# An antibody Fv against ribosomal protein uL18

The target is uL18, a protein of the large ribosomal subunit, from the Microgenomates group. The site is a surface of β-strands bordered by helices and loops, with both aromatic and charged side chains.

Target sequence: MKNKTLLKHSRRQKRVRAKILGKTELPRMTVYRSNKHVYVQVIDDKKSHTIASSSDVVVKGTKMTNIEKATKVGEDIAKKLQEKKIKQVVFDRSGYAYGGRVKALAEAARSAGIII

Starting Fv: VH: QVQLVQSGAEVKKPGASVKVSCKASGYTSTDQIIHWVRQAPGQGLEWMGRIIVVIDDTKYAPRLQDRVTMTRDTSTSTVYMELSSLRSEDTAVYYCARPVDIQDILYWGQGTTVTVSS VL: DVVMTQSPLSLPVTLGQPASISCKSSQSLEDPSGFIYLHWFQQRPGQSPRRLIYKASNRDSGVPDRFSGSGSGTDFTLKISRVEAEDVGVYYCMQISPGSGTFGQGTRLEIK

Here is the predicted structure of the unmutated complex.
């Protein structure tokens, strides 16, 4: 029991790492969130290059909630990725929990057609 | 290739302030995140803080937050680090550094030597 | 704040022999998605630092394959499989997050 349980956990951890490493060719979408702002970059790690970025400073017009701003940022980054023919990214939450503005941004990009 | 060019060496007296500039050049200068790192003679690297230029968002190391200010001039693609109330312990080489993303550092400036002596 | 502890602080090595540097953090640097926010830098004498390894195990372009990084959670290792003369310098691990950054104390690698 003990050895099988330890081996099962080790095999699970190894599979998770292998899945992430196998996606190192995909662009990485990384997010930053402050009290007032949200900022997103899509990175090609192999080339050390930012493919696209967006922030809530591009959101204009009527006053919006922070969630509504994050949704617009997600739509904007998705548009920029589509212009560059990028269909899929790996999402890097940057240590933030998946919720609130982080979730709104990711879900908006997904709804616009980006595989996350 | 991205290059970070810093202002020249400074000699200051205790109690003064110093303002070091860092100008990015190259084809990817519009999405700047700039970190500042210092190194006292014979010592290790110390992170001072960073600025996300496009949103004007700053974070500073707790040890320095009362004395350090980072600002930007977007028209010249230049970031500034100002350290006030200088002490002899602030004698160091000051580096600006640019990441690929907010969670790394990749490109380093040439360093700016600041000497604080009476 | 996150504390980063390196060992050893001084590492004399014979040319051609392996070297290993440990870095430990006071809290996990791995997020639930498996991303690791730990980097390794090399500083040769008289030069600015240079990134060697990003995200714990990814070698930067132009870094020789004798350098490798590993680890997860709070425990990380940089290895050099065969030390060469140009490897002399100080090696730093670093955690960096959107709101903070911390370097280890540095490990001075020397040829004995």
């Amino acid at each position: 029991m003990k050895n099988k349980t330890l081996l099962k956990h080790s095999r699970r951890q190894k599979r998770v790492r292998a899945k992430i490493l196998g996606k190192t060719e995909l662009p990485r979408m990384t997010v930053y969130r402050s009290n007032k702002h949200v900022y997103v970059q899509v990175i090609d790690d192999k080339k050390s290059h930012t493919i696209a970025s967006s922030s809530d400073v591009v959101v204009k017009g009527t006053k919006m909630t922070n969630i509504e701003k994050a949704t617009k940022v997600g739509e904007d980054i998705a548009k920029k990725l589509q212009e560059k023919k990028i269909k899929q990214v790996v999402f890097d939450r940057s240590g933030y929990a998946y919720g609130g503005r982080v979730k709104a941004l990711a879900e908006a990009a997904r709804s616009a057609g980006i595989i996350i | 290739q991205v290059q970070l060019v810093q202002s020249g060496a400074e000699v200051k007296k205790p109690g003064a302030s110093v303002k070091v500039s860092c100008k990015a050049s190259g084809y990817t200068s519009t999405d700047q995140i700039i970190h500042w790192v210092r190194q006292a003679p014979g010592q290790g690297l110390e992170w001072m803080g960073r600025i996300i230029v496009v949103i004007d968002d700053t974070k500073y190391a707790p040890r320095l937050q009362d004395r350090v200010t980072m600002t930007r001039d977007t028209s010249t693609s230049t970031v500034y680090m100002e350290l006030s109330s200088l002490r002899s312990e602030d004698t160091a080489v000051y580096y600006c550094a640019r990441p690929v993303d907010i969670q790394d550092i990749l490109y380093w400036g040439q360093g700016t030597t600041v000497t604080v002596s009476s | 704040d996150v504390v980063m502890t390196q060992s050893p602080l001084s590492l004399p090595v014979t040319l051609g022999q392996p070297a290993s540097i440990s870095c430990k953090s006071s809290q996990s640097l791995e997020d639930p998605s498996g991303f690791i926010y730990l980097h390794w830098f090399q500083q040769r004498p008289g030069q600015s630092p240079r990134r060697l390894i990003y995200k714990a195990s990814n070698r930067d372009s132009g870094v020789p394959d004798r350098f490798s990084g590993s680890g997860s959670g709070t425990d990380f290792t940089l290895k050099i499989s065969r030390v060469e003369a140009e490897d002399v310098g100080v090696y730093y691990c670093m955690q960096i997050s959107p709101g903070s950054g911390t370097f280890g104390q540095g490990t001075r690698l020397e040829i004995k």

Every structure and binding effect described here is a computational prediction, not a measurement. Binder residues are marked HC for the heavy chain or LC for the light chain, and unmarked residues belong to the target. Numbering runs sequentially along each chain and follows no antibody scheme.

At the start, CDR-H1 and CDR-H2 cover Tyr32 and Tyr39, while CDR-H3 lies across the strands near Gln41 and Ile43. The light chain faces the charged region formed by Arg28, Asp45 and Asp92. Each variant is made from, and compared with, the best design so far, called the working design.

## CDR-H3 and the charged region

Bearing the HC Val100Thr replacement, the binder is predicted to bind with about the same strength. Threonine keeps the backbone hydrogen bonds to Gln41 and Thr50 and still rests against Ser48, although the contact with Ile43 goes. Main-chain bonding probably matters most here, and either β-branched residue supports it. Valine stays.

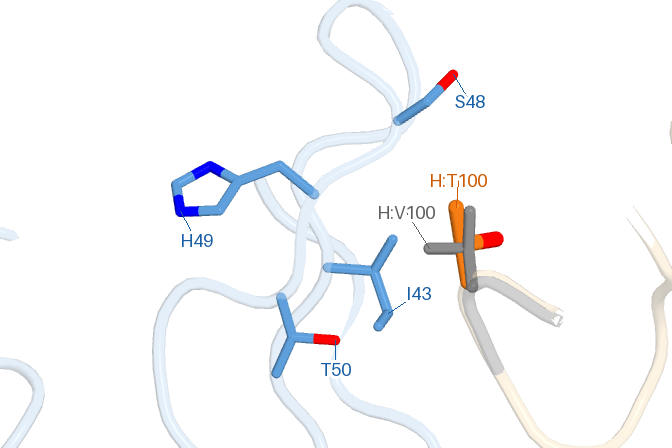
HC Val100Thr beside Ile43, Ser48, His49 and Thr50, with the old side chain gray, the new one orange and the target's residues blue. These views use one predicted model apiece and draw its polar contacts as dashes; only those that persist from model to model count as bonds in the text.

The predicted binding change for LC Asp31Asn is an increase. The CDR-L1 aspartate sits close to Asp92, one negative charge against another, whereas asparagine hydrogen-bonds to it. Nearby, LC Ser33 gains contact with Asp92 and a bond to the Arg93 backbone, and LC Tyr37 bonds to Arg28, although some packing on Ser94 is lost. Removing the repulsion with little change in shape seems to let the loop settle. This becomes the working design.

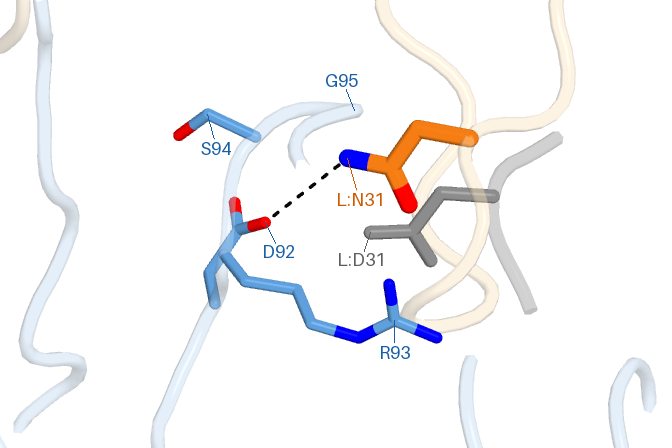
LC Asp31Asn beside Asp92, Arg93, Ser94 and Gly95.

Following HC Asp101Asn, predicted binding is essentially unaltered. This CDR-H3 aspartate forms a salt bridge with Arg28 but also lies near Asp45. The amide gives up both the attraction and the repulsion while staying against Ile43, so the two effects may cancel. The working design keeps aspartate.

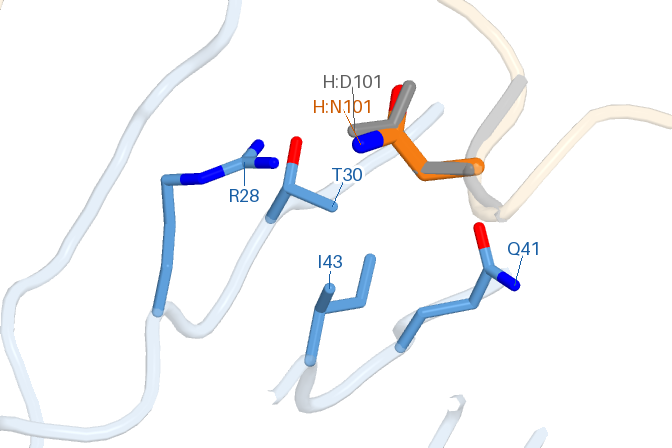
HC Asp101Asn among Arg28, Thr30, Gln41 and Ile43.

## CDR-L2 and its surroundings

With LC Asp60Arg, the binder is expected to bind about as strongly as before. Aspartate only grazes Ser48, and the longer arginine reaches it with a hydrogen bond, while elsewhere HC Asp31 loses its bond to Ser53. A polar bond at the rim competes with water and may be worth little. The replacement is not kept.

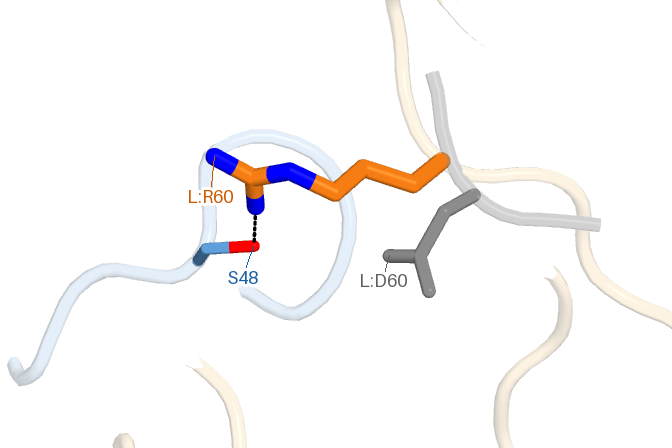
LC Asp60Arg beside Ser48.

For LC Lys55Tyr, the computed change in binding is a decrease. Lysine lies near the like-charged Arg28 but makes a salt bridge with Asp45. Tyrosine instead packs against Arg28 and hydrogen-bonds to it, while LC Tyr37 loses its own bond to that arginine and LC Ser33 comes off Asp92. The new contacts apparently do not repay the lost bridge and the disturbance to CDR-L1, so lysine stays.

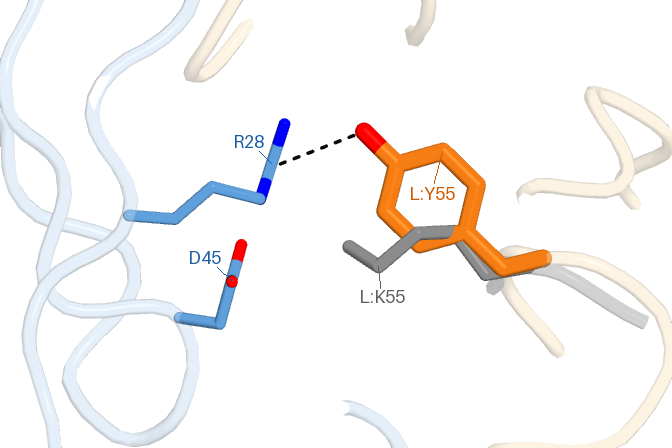
LC Lys55Tyr with Arg28 and Asp45.

Following HC Ile55Thr together with LC Ser33Phe, predicted binding is greatly reduced. The variant cannot be placed reliably on the target, so we can reason only from the old contacts. HC Ile55 lies against Tyr32, His37 and Val57, to which threonine would offer less nonpolar surface. LC Ser33 fits against Asp92 and bonds to the Arg93 backbone, where a phenyl ring might be too bulky. Either replacement could be responsible, and neither is kept.

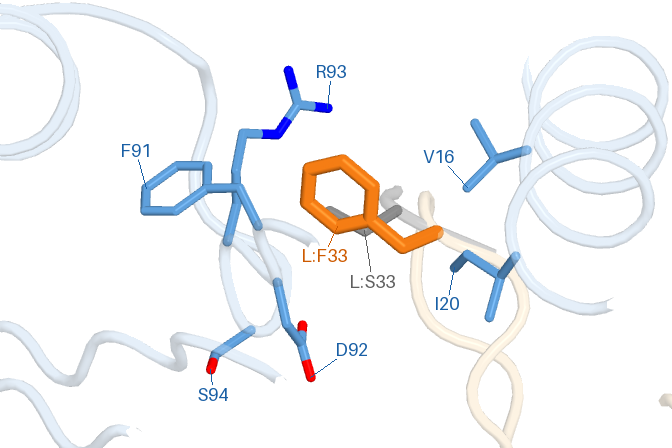
LC Ser33Phe near Val16, Ile20, Asp92 and Arg93.

Bearing LC Tyr37Glu and LC Lys55Glu, the binder is predicted to bind less strongly. LC Tyr37 hydrogen-bonds to both Arg28 and Asp92, but glutamate there finds no lasting partner. LC Glu55 reverses the lysine's situation, pairing with Arg28 while facing the like charge of Asp45. With aspartates flanking the arginine, this region may be a poor home for extra acids, though the two effects cannot be separated. Both replacements are dropped.

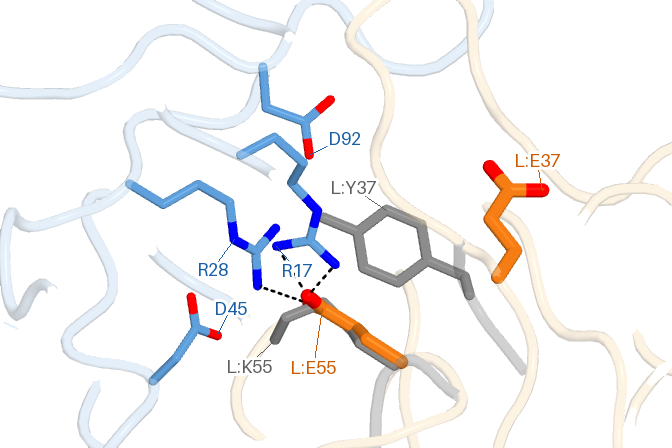
LC Tyr37Glu and LC Lys55Glu with Arg17, Arg28, Asp45 and Asp92.

The modelled binding change for LC Tyr54Lys is an increase. At this framework position next to CDR-L2, tyrosine only brushes Asp45. Lysine lies against that residue, forms a salt bridge with it, and hydrogen-bonds to its backbone and to Ser48. A flexible, positive side chain meeting an acidic one plausibly explains the gain. The working design now carries LC Asn31 and LC Lys54.

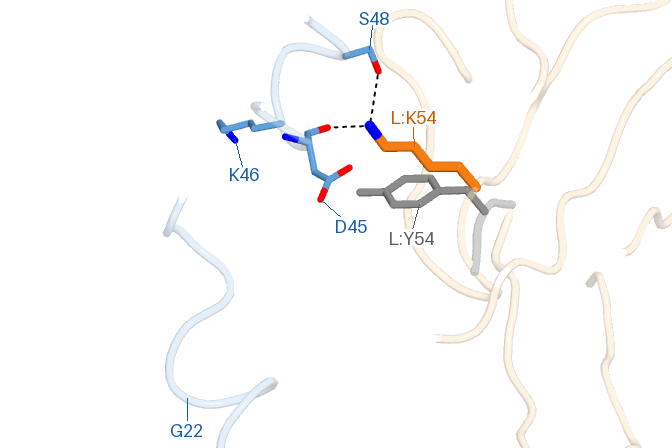
LC Tyr54Lys near Gly22, Asp45, Lys46 and Ser48.

## CDR-L1 and the loop at Arg93

Following LC Gly34Tyr, computed binding is reduced. Glycine sits just within reach of Val16 and Ile20, yet tyrosine makes no stable contact with the target. Its neighbours suffer: LC Asn31 loses its bond to Asp92, LC Pro32 leaves Arg93, and LC Phe35 leaves Ile20. Glycine probably permits a loop shape that tyrosine disfavors, and it is retained.

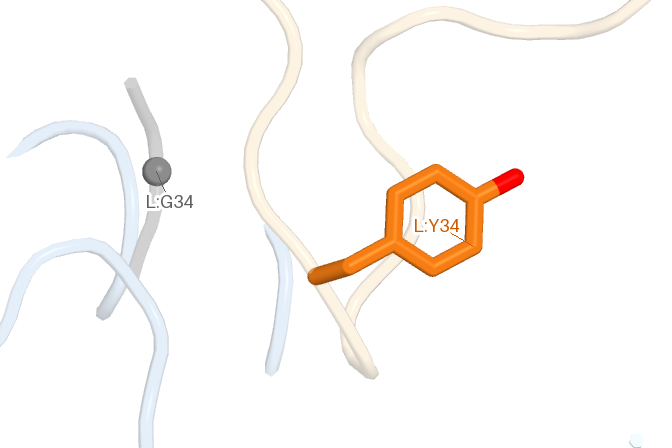
LC Gly34Tyr, with the old binder laid onto the new pose and no target residue close enough to draw.

Carrying LC Ser33Asp, the binder is expected to bind less strongly. Aspartate gains a salt bridge with Arg93 in place of serine's bond to the Arg93 backbone and its fit against Asp92. LC Pro32 also comes away from Arg93 and Gly95, and LC Tyr37 stops packing against Arg28. The close fit of a small neutral residue seems worth more than the ion pair, so serine stays.

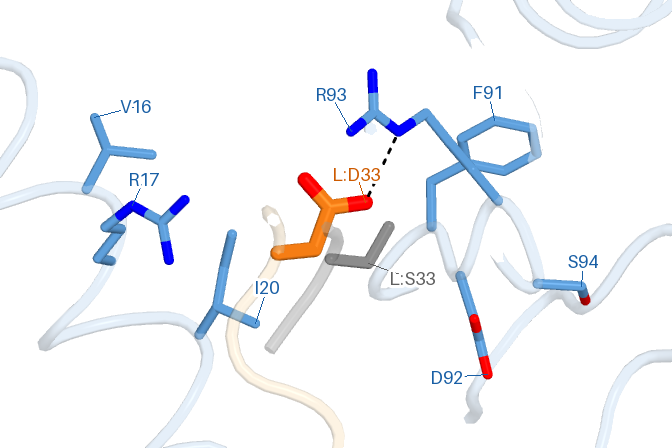
LC Ser33Asp near Arg17, Ile20, Asp92 and Arg93.

## CDR-H2 and the tyrosine patch

For HC Ile52Arg with HC Asp57Gly, the predicted change in binding is a large decrease. No dependable model of this complex emerges. In the working design, HC Ile52 contacts Tyr32 and Tyr39, while HC Asp57 touches Tyr32 and hydrogen-bonds to it. Arginine would bring length and charge into that packing, and glycine would remove a side-chain partner of Tyr32. The loss cannot be assigned to one of them, and both are discarded.

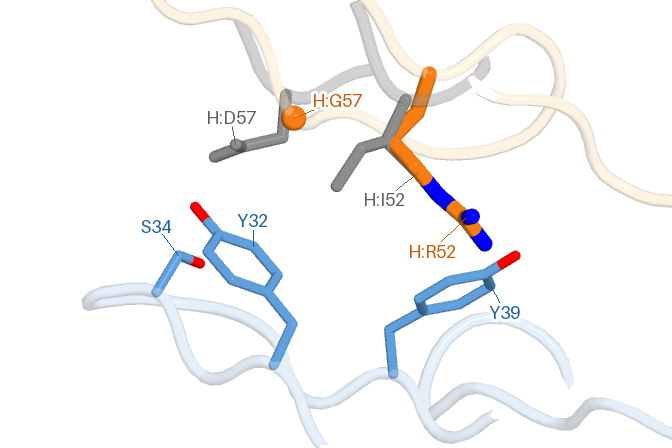
HC Ile52Arg and HC Asp57Gly laid onto the earlier design's pose, with Tyr32, Ser34 and Tyr39.

Following HC Ile52Tyr and LC Lys54Tyr, modelled binding is sharply reduced. HC Tyr52 still reaches both target tyrosines, but HC Ile33 loses Tyr39, and HC Val100 loses His49 and its backbone bond to Thr50. LC Tyr54 stays on Asp45 without lysine's salt bridge or its bond to Ser48. That reversal undoes an earlier gain, but the size of the drop suggests that the larger ring at HC 52 also unsettles the heavy chain. The working design is unchanged.

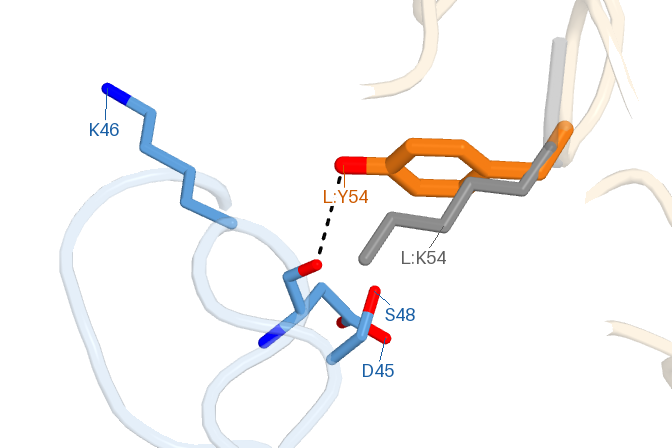
LC Lys54Tyr beside Asp45, Lys46 and Ser48.

## CDR-H3 at Gln41 and Ile43

Bearing HC Asp101Gly and LC Lys54Tyr, the binder is predicted to bind more strongly. Glycine gives up the salt bridge to Arg28, escapes the repulsion from Asp45, and only skims Gln41 and Ile43. LC Tyr54 keeps just the packing against Asp45, and HC Asp104 now sits near that same acidic residue. The contacts alone do not explain a gain.

However, this variant differs only by HC Gly101 from the earlier working design that had LC Asn31 and LC Tyr54, so glycine earns the credit. Since asparagine there changes little, the benefit probably comes from smaller size or backbone freedom more than from losing the charge. Both replacements are carried forward.

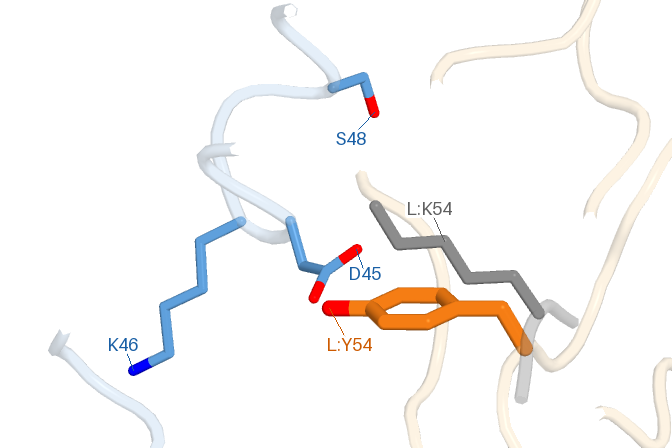
LC Lys54Tyr with Asp45, Lys46 and Ser48.

The computed binding change for HC Gly101Leu is a large decrease. Leucine packs against Thr30, Gln41 and Ile43, LC Lys55 comes against Arg28, and HC Asp104 is no longer near Asp45. Much of that looks favorable, so the cause is uncertain. Leucine may crowd the strands or restrict the loop, which would fit glycine's advantage over aspartate. Glycine stays.

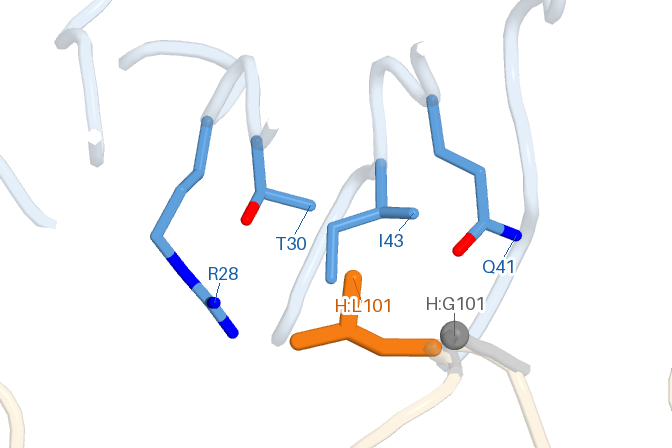
HC Gly101Leu among Arg28, Thr30, Gln41 and Ile43.

## CDR-L1 and CDR-L3

Following LC Pro32Ser, predicted binding is about the same. Proline rests on Arg93 and Gly95, whereas serine hydrogen-bonds to Arg93. This looks like an even exchange of packing for a polar contact, and proline is retained.

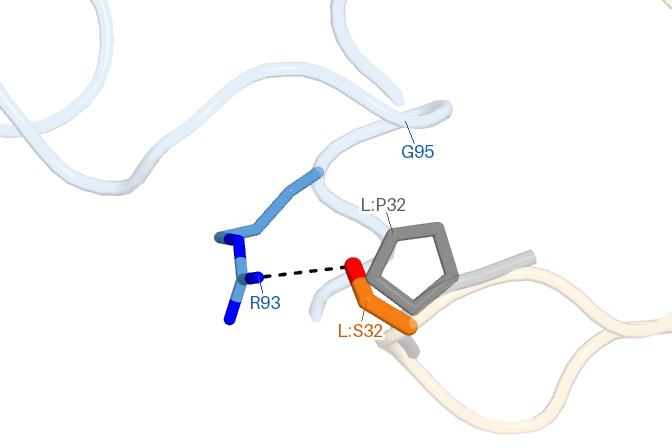
LC Pro32Ser beside Arg93 and Gly95.

With LC Gly101Ala, the binder is expected to bind with much the same strength. Neither residue at this CDR-L3 position makes a persistent contact with the target, and the loop apparently has room for a methyl group. The working design keeps glycine.

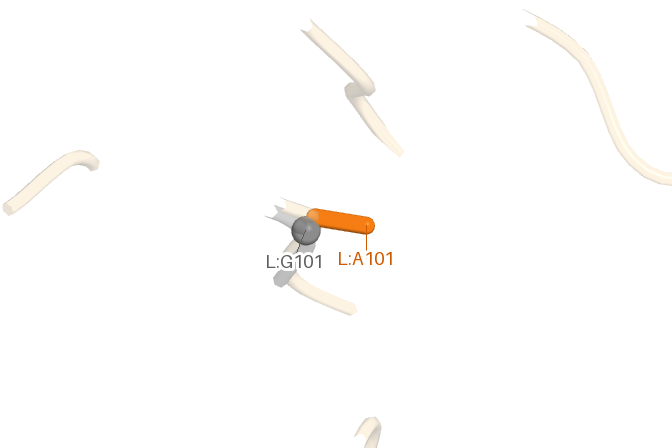
LC Gly101Ala, with no target residue close enough to draw.

For LC Tyr37Trp, the predicted change in binding is a decrease. Tyrosine packs against Arg28 and Asp92 and hydrogen-bonds to both, whereas tryptophan makes only glancing contact with them. Elsewhere, HC Asp31 loses its bond to Tyr39. An aromatic ring alone seems insufficient here, and the phenolic hydroxyl is probably what links the two charges. Tyrosine stays.

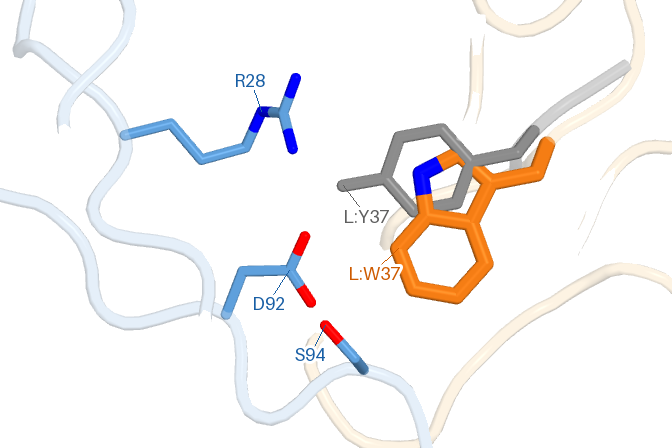
LC Tyr37Trp with Arg28, Asp92 and Ser94.

## The interface as a whole

The best design carries LC Asp31Asn and HC Asp101Gly, with LC 54 back at its original tyrosine. It is predicted to bind far better than the start, and its interface is modelled with confidence.

Final Fv: VH: QVQLVQSGAEVKKPGASVKVSCKASGYTSTDQIIHWVRQAPGQGLEWMGRIIVVIDDTKYAPRLQDRVTMTRDTSTSTVYMELSSLRSEDTAVYYCARPVGIQDILYWGQGTTVTVSS VL: DVVMTQSPLSLPVTLGQPASISCKSSQSLENPSGFIYLHWFQQRPGQSPRRLIYKASNRDSGVPDRFSGSGSGTDFTLKISRVEAEDVGVYYCMQISPGSGTFGQGTRLEIK

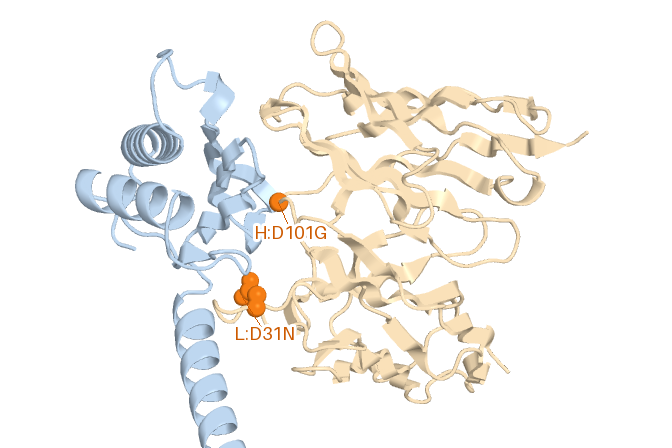
The whole final complex, with the target pale blue, the binder pale orange and the side chains that differ from the start as orange spheres.

Over Tyr32 and Tyr39, the predictions favor keeping the aliphatic surface of HC Ile33, Ile52, Val54 and Ile55, edged by hydrogen bonds from HC Asp31, Arg50 and Asp57. The evidence there comes only from contacts and paired replacements. Across the strands, they favor a CDR-H3 that bonds through its backbone, with valine or threonine at HC 100 and glycine at HC 101.

Around Asp92, they favor neutral hydrogen-bonding side chains at LC Asn31, Ser33 and Tyr37, with glycine at LC 34 and LC Phe35 providing nonpolar packing. Near Asp45, lysine is preferred at LC 55. It also helps at LC 54 alongside HC Asp101, but is untested with HC Gly101.

The predictions argue against acidic residues at LC 31 or LC 33, and against bulk at LC 34, HC 101 and probably HC 52. On this surface, a new salt bridge or extra packing tends not to improve predicted binding when it costs neighbouring residues their contacts.